# Mutating a minibinder against an HxlR-type helix-turn-helix protein

The target was an HTH hxlR-type domain-containing protein from Pseudomonadota.

Target sequence: MTLNAKNDKYGCPVCEKIAREEGLMNDVDDTPYCPVEKTLSLIGGKYKALILWRLMEGPMRFSQLARIVTGATPRTLTRQLRELEDDHLVHRHVYAEVPVRVEYSLTPQGESIYPILASMYRWGSGYLKAHGKKVGCAMKPPAGMETEEEDEAAAA

Starting binder sequence: SLTGPEISVMKAMLERQIARADARIAELRENPRPGSDEAIARTLQSEHEWFYQLDHLEDEEAAQ

Structure prediction before any mutation:
Amino acid sequence: MTLNAKNDKYGCPVCEKIAREEGLMNDVDDTPYCPVEKTLSLIGGKYKALILWRLMEGPMRFSQLARIVTGATPRTLTRQLRELEDDHLVHRHVYAEVPVRVEYSLTPQGESIYPILASMYRWGSGYLKAHGKKVGCAMKPPAGMETEEEDEAAAA
Amino acid sequence: SLTGPEISVMKAMLERQIARADARIAELRENPRPGSDEAIARTLQSEHEWFYQLDHLEDEEAAQ
Repeated sequence: MTLNAKNDKYGCPVCEKIAREEGLMNDVDDTPYCPVEKTLSLIGGKYKALILWRLMEGPMRFSQLARIVTGATPRTLTRQLRELEDDHLVHRHVYAEVPVRVEYSLTPQGESIYPILASMYRWGSGYLKAHGKKVGCAMKPPAGMETEEEDEAAAA
Repeated sequence: SLTGPEISVMKAMLERQIARADARIAELRENPRPGSDEAIARTLQSEHEWFYQLDHLEDEEAAQ
């Protein structure tokens, strides 16, 4: 979903209505964007949040990401990385070696998404536990979350 | 600055390399031997670069 990328499509119906009523829509595309929809468009693809979460641990090569993101084909994972790069959340480092080494890492803007992902982790963990499911993320839980899980384990 | 025919030729070359990489990975998985995991990883990294280039060419073609 694009918030106003190409023409007559806007990502937020309320934002569209406000823009029309205020006379803000014209030949110059200055339609306001819904911040929540923008955030979802940046991280809401099938694997983007997981890629960003794992890159919090440090730079990774494609084959390392492919091993972690097990549901993605190489084509799909490549597209997700290109989109994250185009959105300035991920940086692609090319090292002139033989053979060429390519590594992916977070930009400062990509790193700044951490509080959002941590909140998603906390909420998702609670949802999984409420439905009798185990948490399967290899990355360490956000701070504070470990204390709550330790308390639950001790009570059991 | 690539023309439509030049883009088509480059895409065909990349698609051939991708197909070879897929076949190589399949062979390594069917016939495991010492070093297969590393060879699969290297082949995946090459295949990724070819997909990366292919997607870039498709973007250029659409923008023509």

All structures and binding effects described here were predicted by computation, and none was measured in an experiment.

## The binder's second helix, from target Arg82 to Arg61

The first trial, Asp59Lys in the binder's second helix, scored about level with the starting design, which remained the parent sequence. Asp59 had formed a salt bridge with target Arg82. Lysine put a like charge beside that arginine but paired with target Asp86 instead. Nearby, binder Asp55 traded its salt bridges to target Arg75 and Arg79 for one to Arg82, so gains and losses may have cancelled.

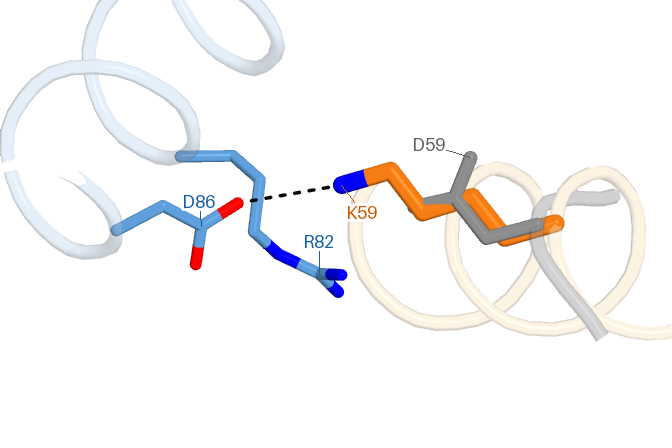
Asp59Lys beside target Arg82 and Asp86, with the old side chain in gray, the new one in orange and target residues in blue. Throughout, dashed lines are the polar contacts of just the one model drawn; the text goes by what most predictions agree on, which may be fewer bonds.

His48Met/Phe51Trp gave a poorer predicted binder and was dropped. Binder His48 had rested against target Phe62, Thr78 and Tyr104, hydrogen bonding to the last two. Methionine still found packing partners but made neither bond, while tryptophan covered the same target residues as Phe51: Pro74, Arg75 and Thr78. Binder Gln45 also let go of target Ser63. The missing hydrogen bonds are a plausible cause, although neither mutation was tested alone.

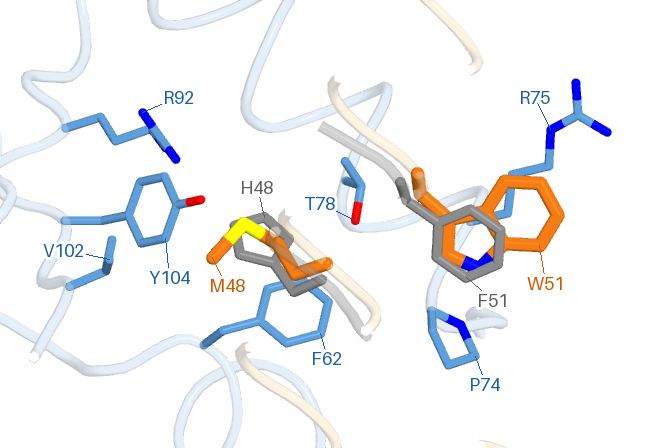
His48Met/Phe51Trp among target Phe62, Pro74, Arg75, Thr78 and Tyr104.

Leu44Val scored far below the parent sequence. Leu44, a helical turn before binder His48, had only grazed target Phe62 and Pro74, whereas valine settled against Phe62 and Ser63. These contacts do not explain the drop. Valine branches at its beta carbon and generally suits a helix less well than leucine, which may have contributed.

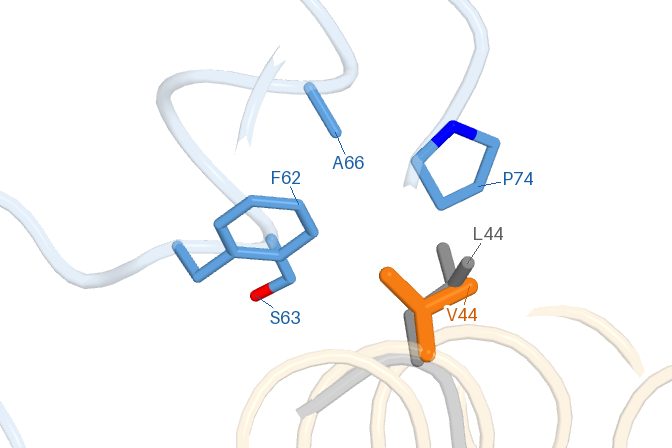
Leu44Val near target Phe62, Ser63, Ala66 and Pro74.

Next door, Gln45Asp was predicted to boost binding and became part of the parent sequence. Glutamine had hydrogen bonded to target Arg61 and Ser63. Aspartate made a salt bridge with Arg61 and hydrogen bonded to both the side chain and the backbone of Ser63. A carboxylate probably suited this spot because it could accept hydrogen bonds while also answering the arginine's positive charge.

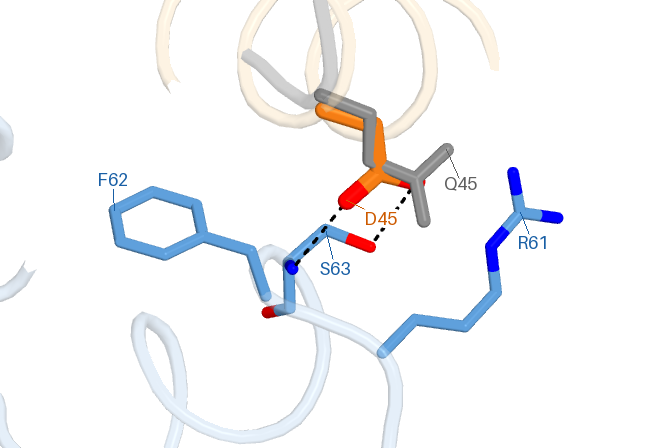
Gln45Asp with target Arg61, Phe62 and Ser63.

## Around target Ser63 and the neighboring strands

Asp45Thr/Tyr52Ser was computed to be strongly unfavorable. The binder adopted a different pose, with Thr45 lying against target Pro74 and Arg75 instead of Arg61 and Ser63. Binder Tyr52 had leaned on target Arg82 and Arg92 and hydrogen bonded to Glu85, but the small serine only brushed Phe62 and Ser63. Removing two attachment points together probably left too little to hold the original arrangement.

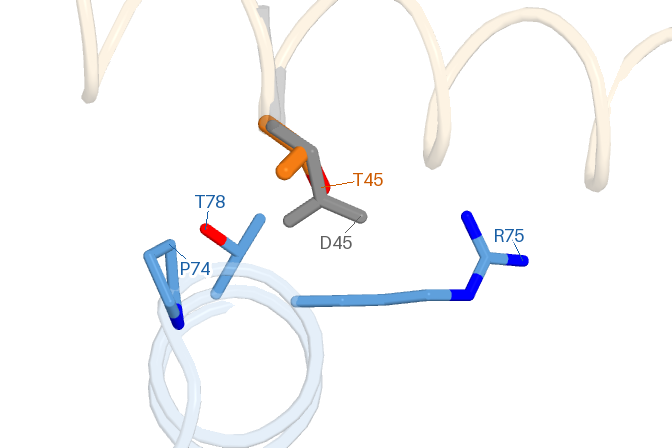
Asp45Thr near target Pro74, Arg75 and Thr78, with the old binder laid onto the new pose.

The Leu44Lys trial produced a much poorer predicted binder. In the current parent sequence, leucine sat against target Ser63. Lysine hardly reached target Phe62, and binder Asp45 lost a hydrogen bond to Ser63. One reading is that leucine helped to seat its neighbor in a way that a flexible, charged side chain could not.

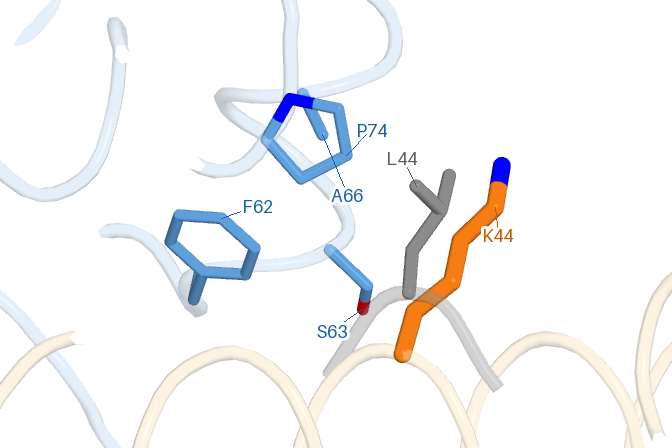
Leu44Lys alongside target Phe62, Ser63, Ala66 and Pro74.

Leu44Ala/Leu54Met was predicted to diminish binding sharply. Alanine kept only a faint touch on target Phe62 and Ser63, while binder position 54 remained at the fringe of target Arg75 with either side chain. The pair cannot be separated, but every replacement of Leu44 had now fared badly. Since alanine is a good helix former, any cost at position 44 here more likely came from losing leucine's size and shape.

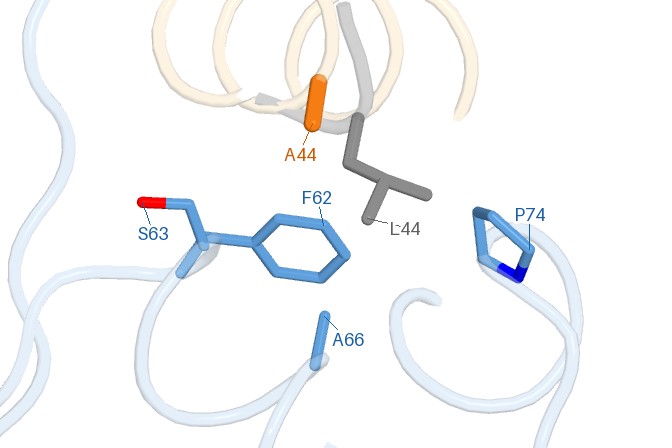
Leu44Ala facing target Phe62, Ser63, Ala66 and Pro74.

Glu49Ser left predicted binding essentially unchanged and was not kept. The glutamate had reached across to the target's strands, forming a salt bridge with Arg92 and lying against Val102. Serine gave up both and only skimmed Arg92. That salt bridge apparently added little, as often happens when pairing two charges barely repays the cost of pulling them away from water.

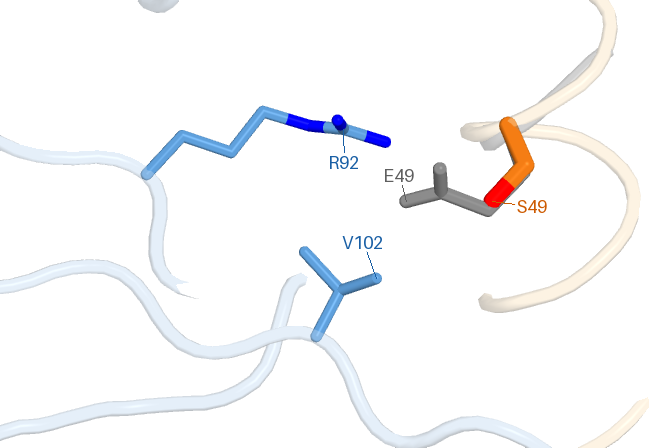
Glu49Ser opposite target Arg92 and Val102.

With Asp45Lys/Phe51His, the design scored far below the parent sequence. The binder could not be placed reliably on the target, so its new contacts are unknown. In the earlier pose, lysine would have brought a positive charge toward target Arg61, and histidine would have offered a smaller, more polar ring to target Pro74, Arg75 and Thr78. Either or both could have been responsible.

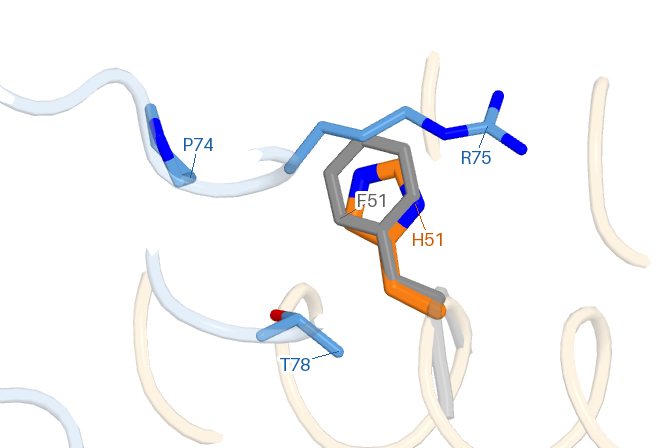
Phe51His near target Pro74, Arg75 and Thr78, with the variant laid onto the earlier design's pose.

Asp45Thr on its own was computed to be highly unfavorable. The salt bridge to target Arg61 and the hydrogen bonds to Ser63 disappeared, leaving threonine in marginal contact with target Val100 and Val102. This mutation was therefore enough for a large predicted loss without Tyr52Ser, which means the earlier double mutant said little about binder Tyr52 itself.

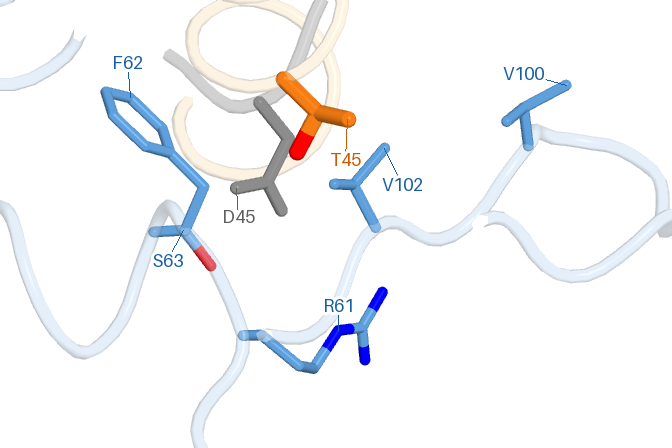
Asp45Thr with target Arg61, Phe62, Ser63, Val100 and Val102.

Glu49Leu/Glu58Leu scored about the same as the parent sequence, which was retained. Binder Leu49 preserved the contact with target Val102 but could not pair with Arg92. Farther along the helix, Leu58 lost the glutamate's salt bridge to target Arg75. Shedding both charges at no clear cost suggested that neither was a main support of the interface.

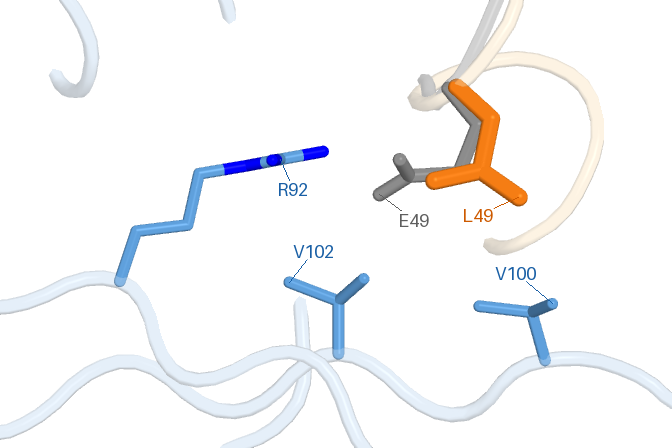
Glu49Leu beside target Arg92, Val100 and Val102.

## The target's Arg75–Arg82 helix and the Arg61 loop

Tyr52Gln was predicted to diminish binding. The binder's tyrosine had laid its ring against target Arg82 and Arg92 while hydrogen bonding to Glu85. Glutamine instead touched target Thr78 and bonded to Tyr104, and binder Asp55 lost its packing against Arg82. A new hydrogen bond seemingly could not replace a broad aromatic surface, which is a good partner for arginine side chains.

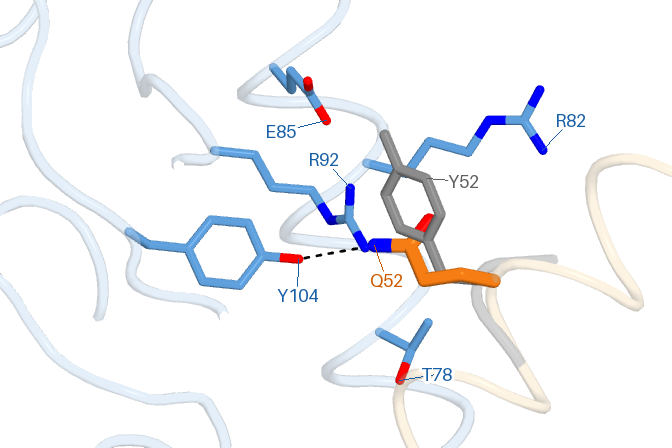
Tyr52Gln among target Thr78, Arg82, Glu85, Arg92 and Tyr104.

Glu47Pro/His56Phe made a far poorer predicted binder. Both original residues had been peripheral, with Glu47 just reaching target Pro74 and His56 just reaching target Arg82. The variant had no trustworthy pose to inspect. Proline lacks the backbone amide hydrogen that a helix relies on, so disruption of the second helix is a reasonable guess, though the phenylalanine cannot be cleared.

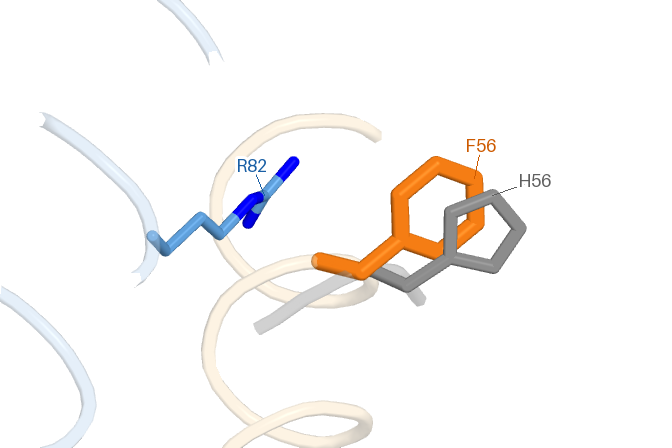
His56Phe next to target Arg82.

In the Asp45Ser trial, the variant scored far below the parent sequence. Serine lost the links to target Arg61 and Ser63 and made only glancing contact with Val100. Contacts gained elsewhere, including binder Arg42 against target Pro99, did not compensate. Together with the threonine result, this suggested that a short hydroxyl side chain could not span the site as glutamine's amide or aspartate's carboxylate had.

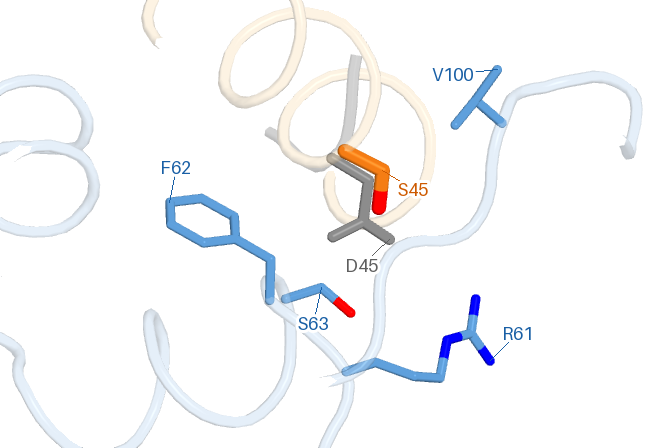
Asp45Ser near target Arg61, Phe62, Ser63 and Val100.

His56Asp was computed to be favorable and was carried into the parent sequence. Where histidine had scarcely met target Arg82, aspartate formed a salt bridge with it, and binder Glu58 regained a salt bridge to target Arg79. This target helix presents Arg75, Arg79 and Arg82 on successive turns, so an added negative charge probably made good use of a nearly idle position.

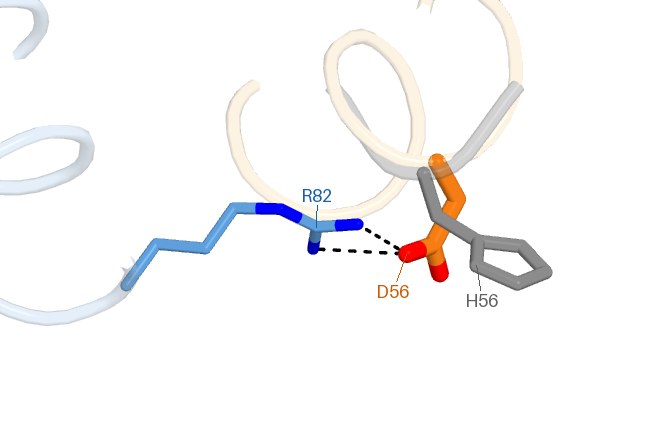
His56Asp next to target Arg82.

Asp45Glu/Phe51Tyr was neutral for predicted binding and was not adopted. Glutamate kept the salt bridge to target Arg61 and the hydrogen bonds to Ser63, consistent with either acid fitting there. Tyrosine occupied phenylalanine's patch and added a backbone hydrogen bond to target Arg75. Meanwhile, binder Asp55 and Glu58 lost their salt bridges to target Arg79, so the even result may have concealed offsetting effects.

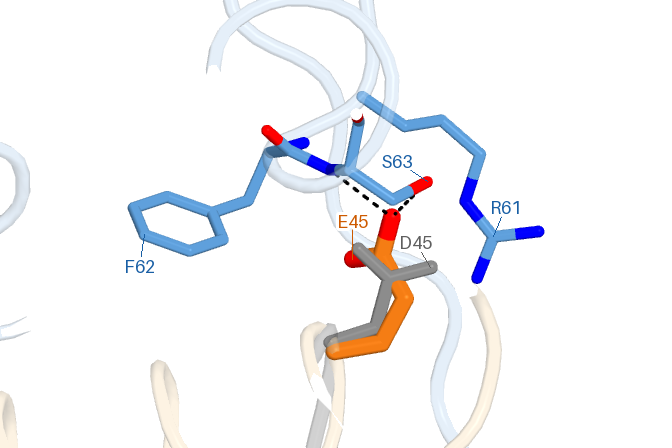
Asp45Glu with target Arg61, Phe62 and Ser63.

Phe51Tyr/Asp55Phe scored above the parent sequence, and both mutations were kept. Binder Tyr51 again covered target Pro74, Arg75 and Thr78, and Glu47 gained contact with Pro74. The larger change came at binder position 55, where aspartate's salt bridges to target Arg75 and Arg79 gave way to a ring lying across Arg75, Thr78, Arg79 and Arg82. Arginines offer an aromatic ring both their hydrocarbon stems and their flat, charged ends. That makes Phe55 a plausible source of the gain, but it was never tested without Tyr51.

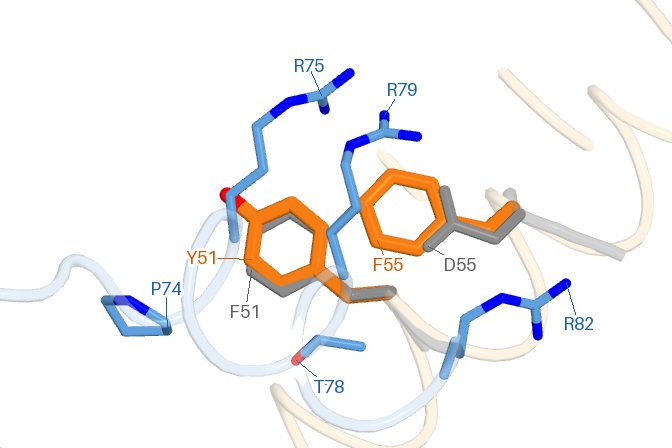
Phe51Tyr/Asp55Phe against target Pro74, Arg75, Thr78, Arg79 and Arg82.

## The interface as a whole

The best design carried Gln45Asp/Phe51Tyr/Asp55Phe/His56Asp. It scored far above the starting design, and its interface was predicted with confidence.

Final binder sequence: SLTGPEISVMKAMLERQIARADARIAELRENPRPGSDEAIARTLDSEHEWYYQLFDLEDEEAAQ

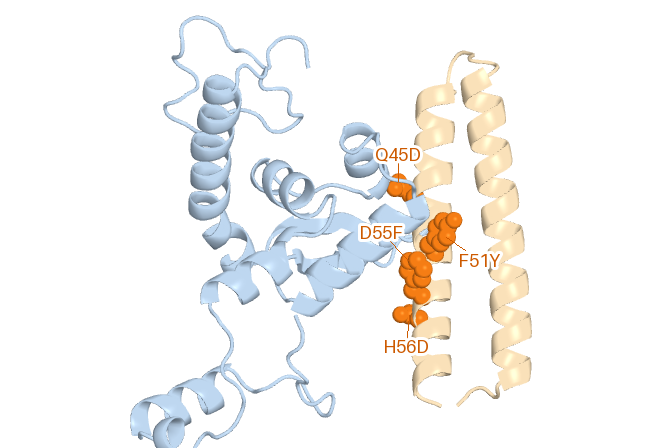
The whole final complex, with the target in pale blue, the binder in pale orange and the side chains that differ from the start as orange spheres.

The predictions favored a binder helix with an aromatic center and acids on either side. At one end, they preferred aspartate at binder position 45, facing target Arg61 and Ser63, with glutamate tolerated in a double mutant. The final model retained the Ser63 hydrogen bonds, though not the Arg61 salt bridge. Binder Leu44 was also worth keeping, despite its modest contacts.

In the center, the favored binder residues were His48, hydrogen bonding to target Thr78 and Tyr104, and Tyr52, spanning target Arg82, Glu85 and Arg92. Phenylalanine or tyrosine served at position 51, and Tyr51 with Phe55 did best along the target's arginine-rich helix. Beyond them, aspartate at position 56 was preferred for pairing with target Arg82. The binder's acids at 49, 58 and 59 were replaceable in the variants tried.

The predictions argued against serine or threonine at binder position 45, replacing Leu44, and removing the Tyr52 ring. On the weaker evidence of double mutants, they also disfavored lysine at 45, methionine at 48, tryptophan or histidine at 51, and proline within the binding helix.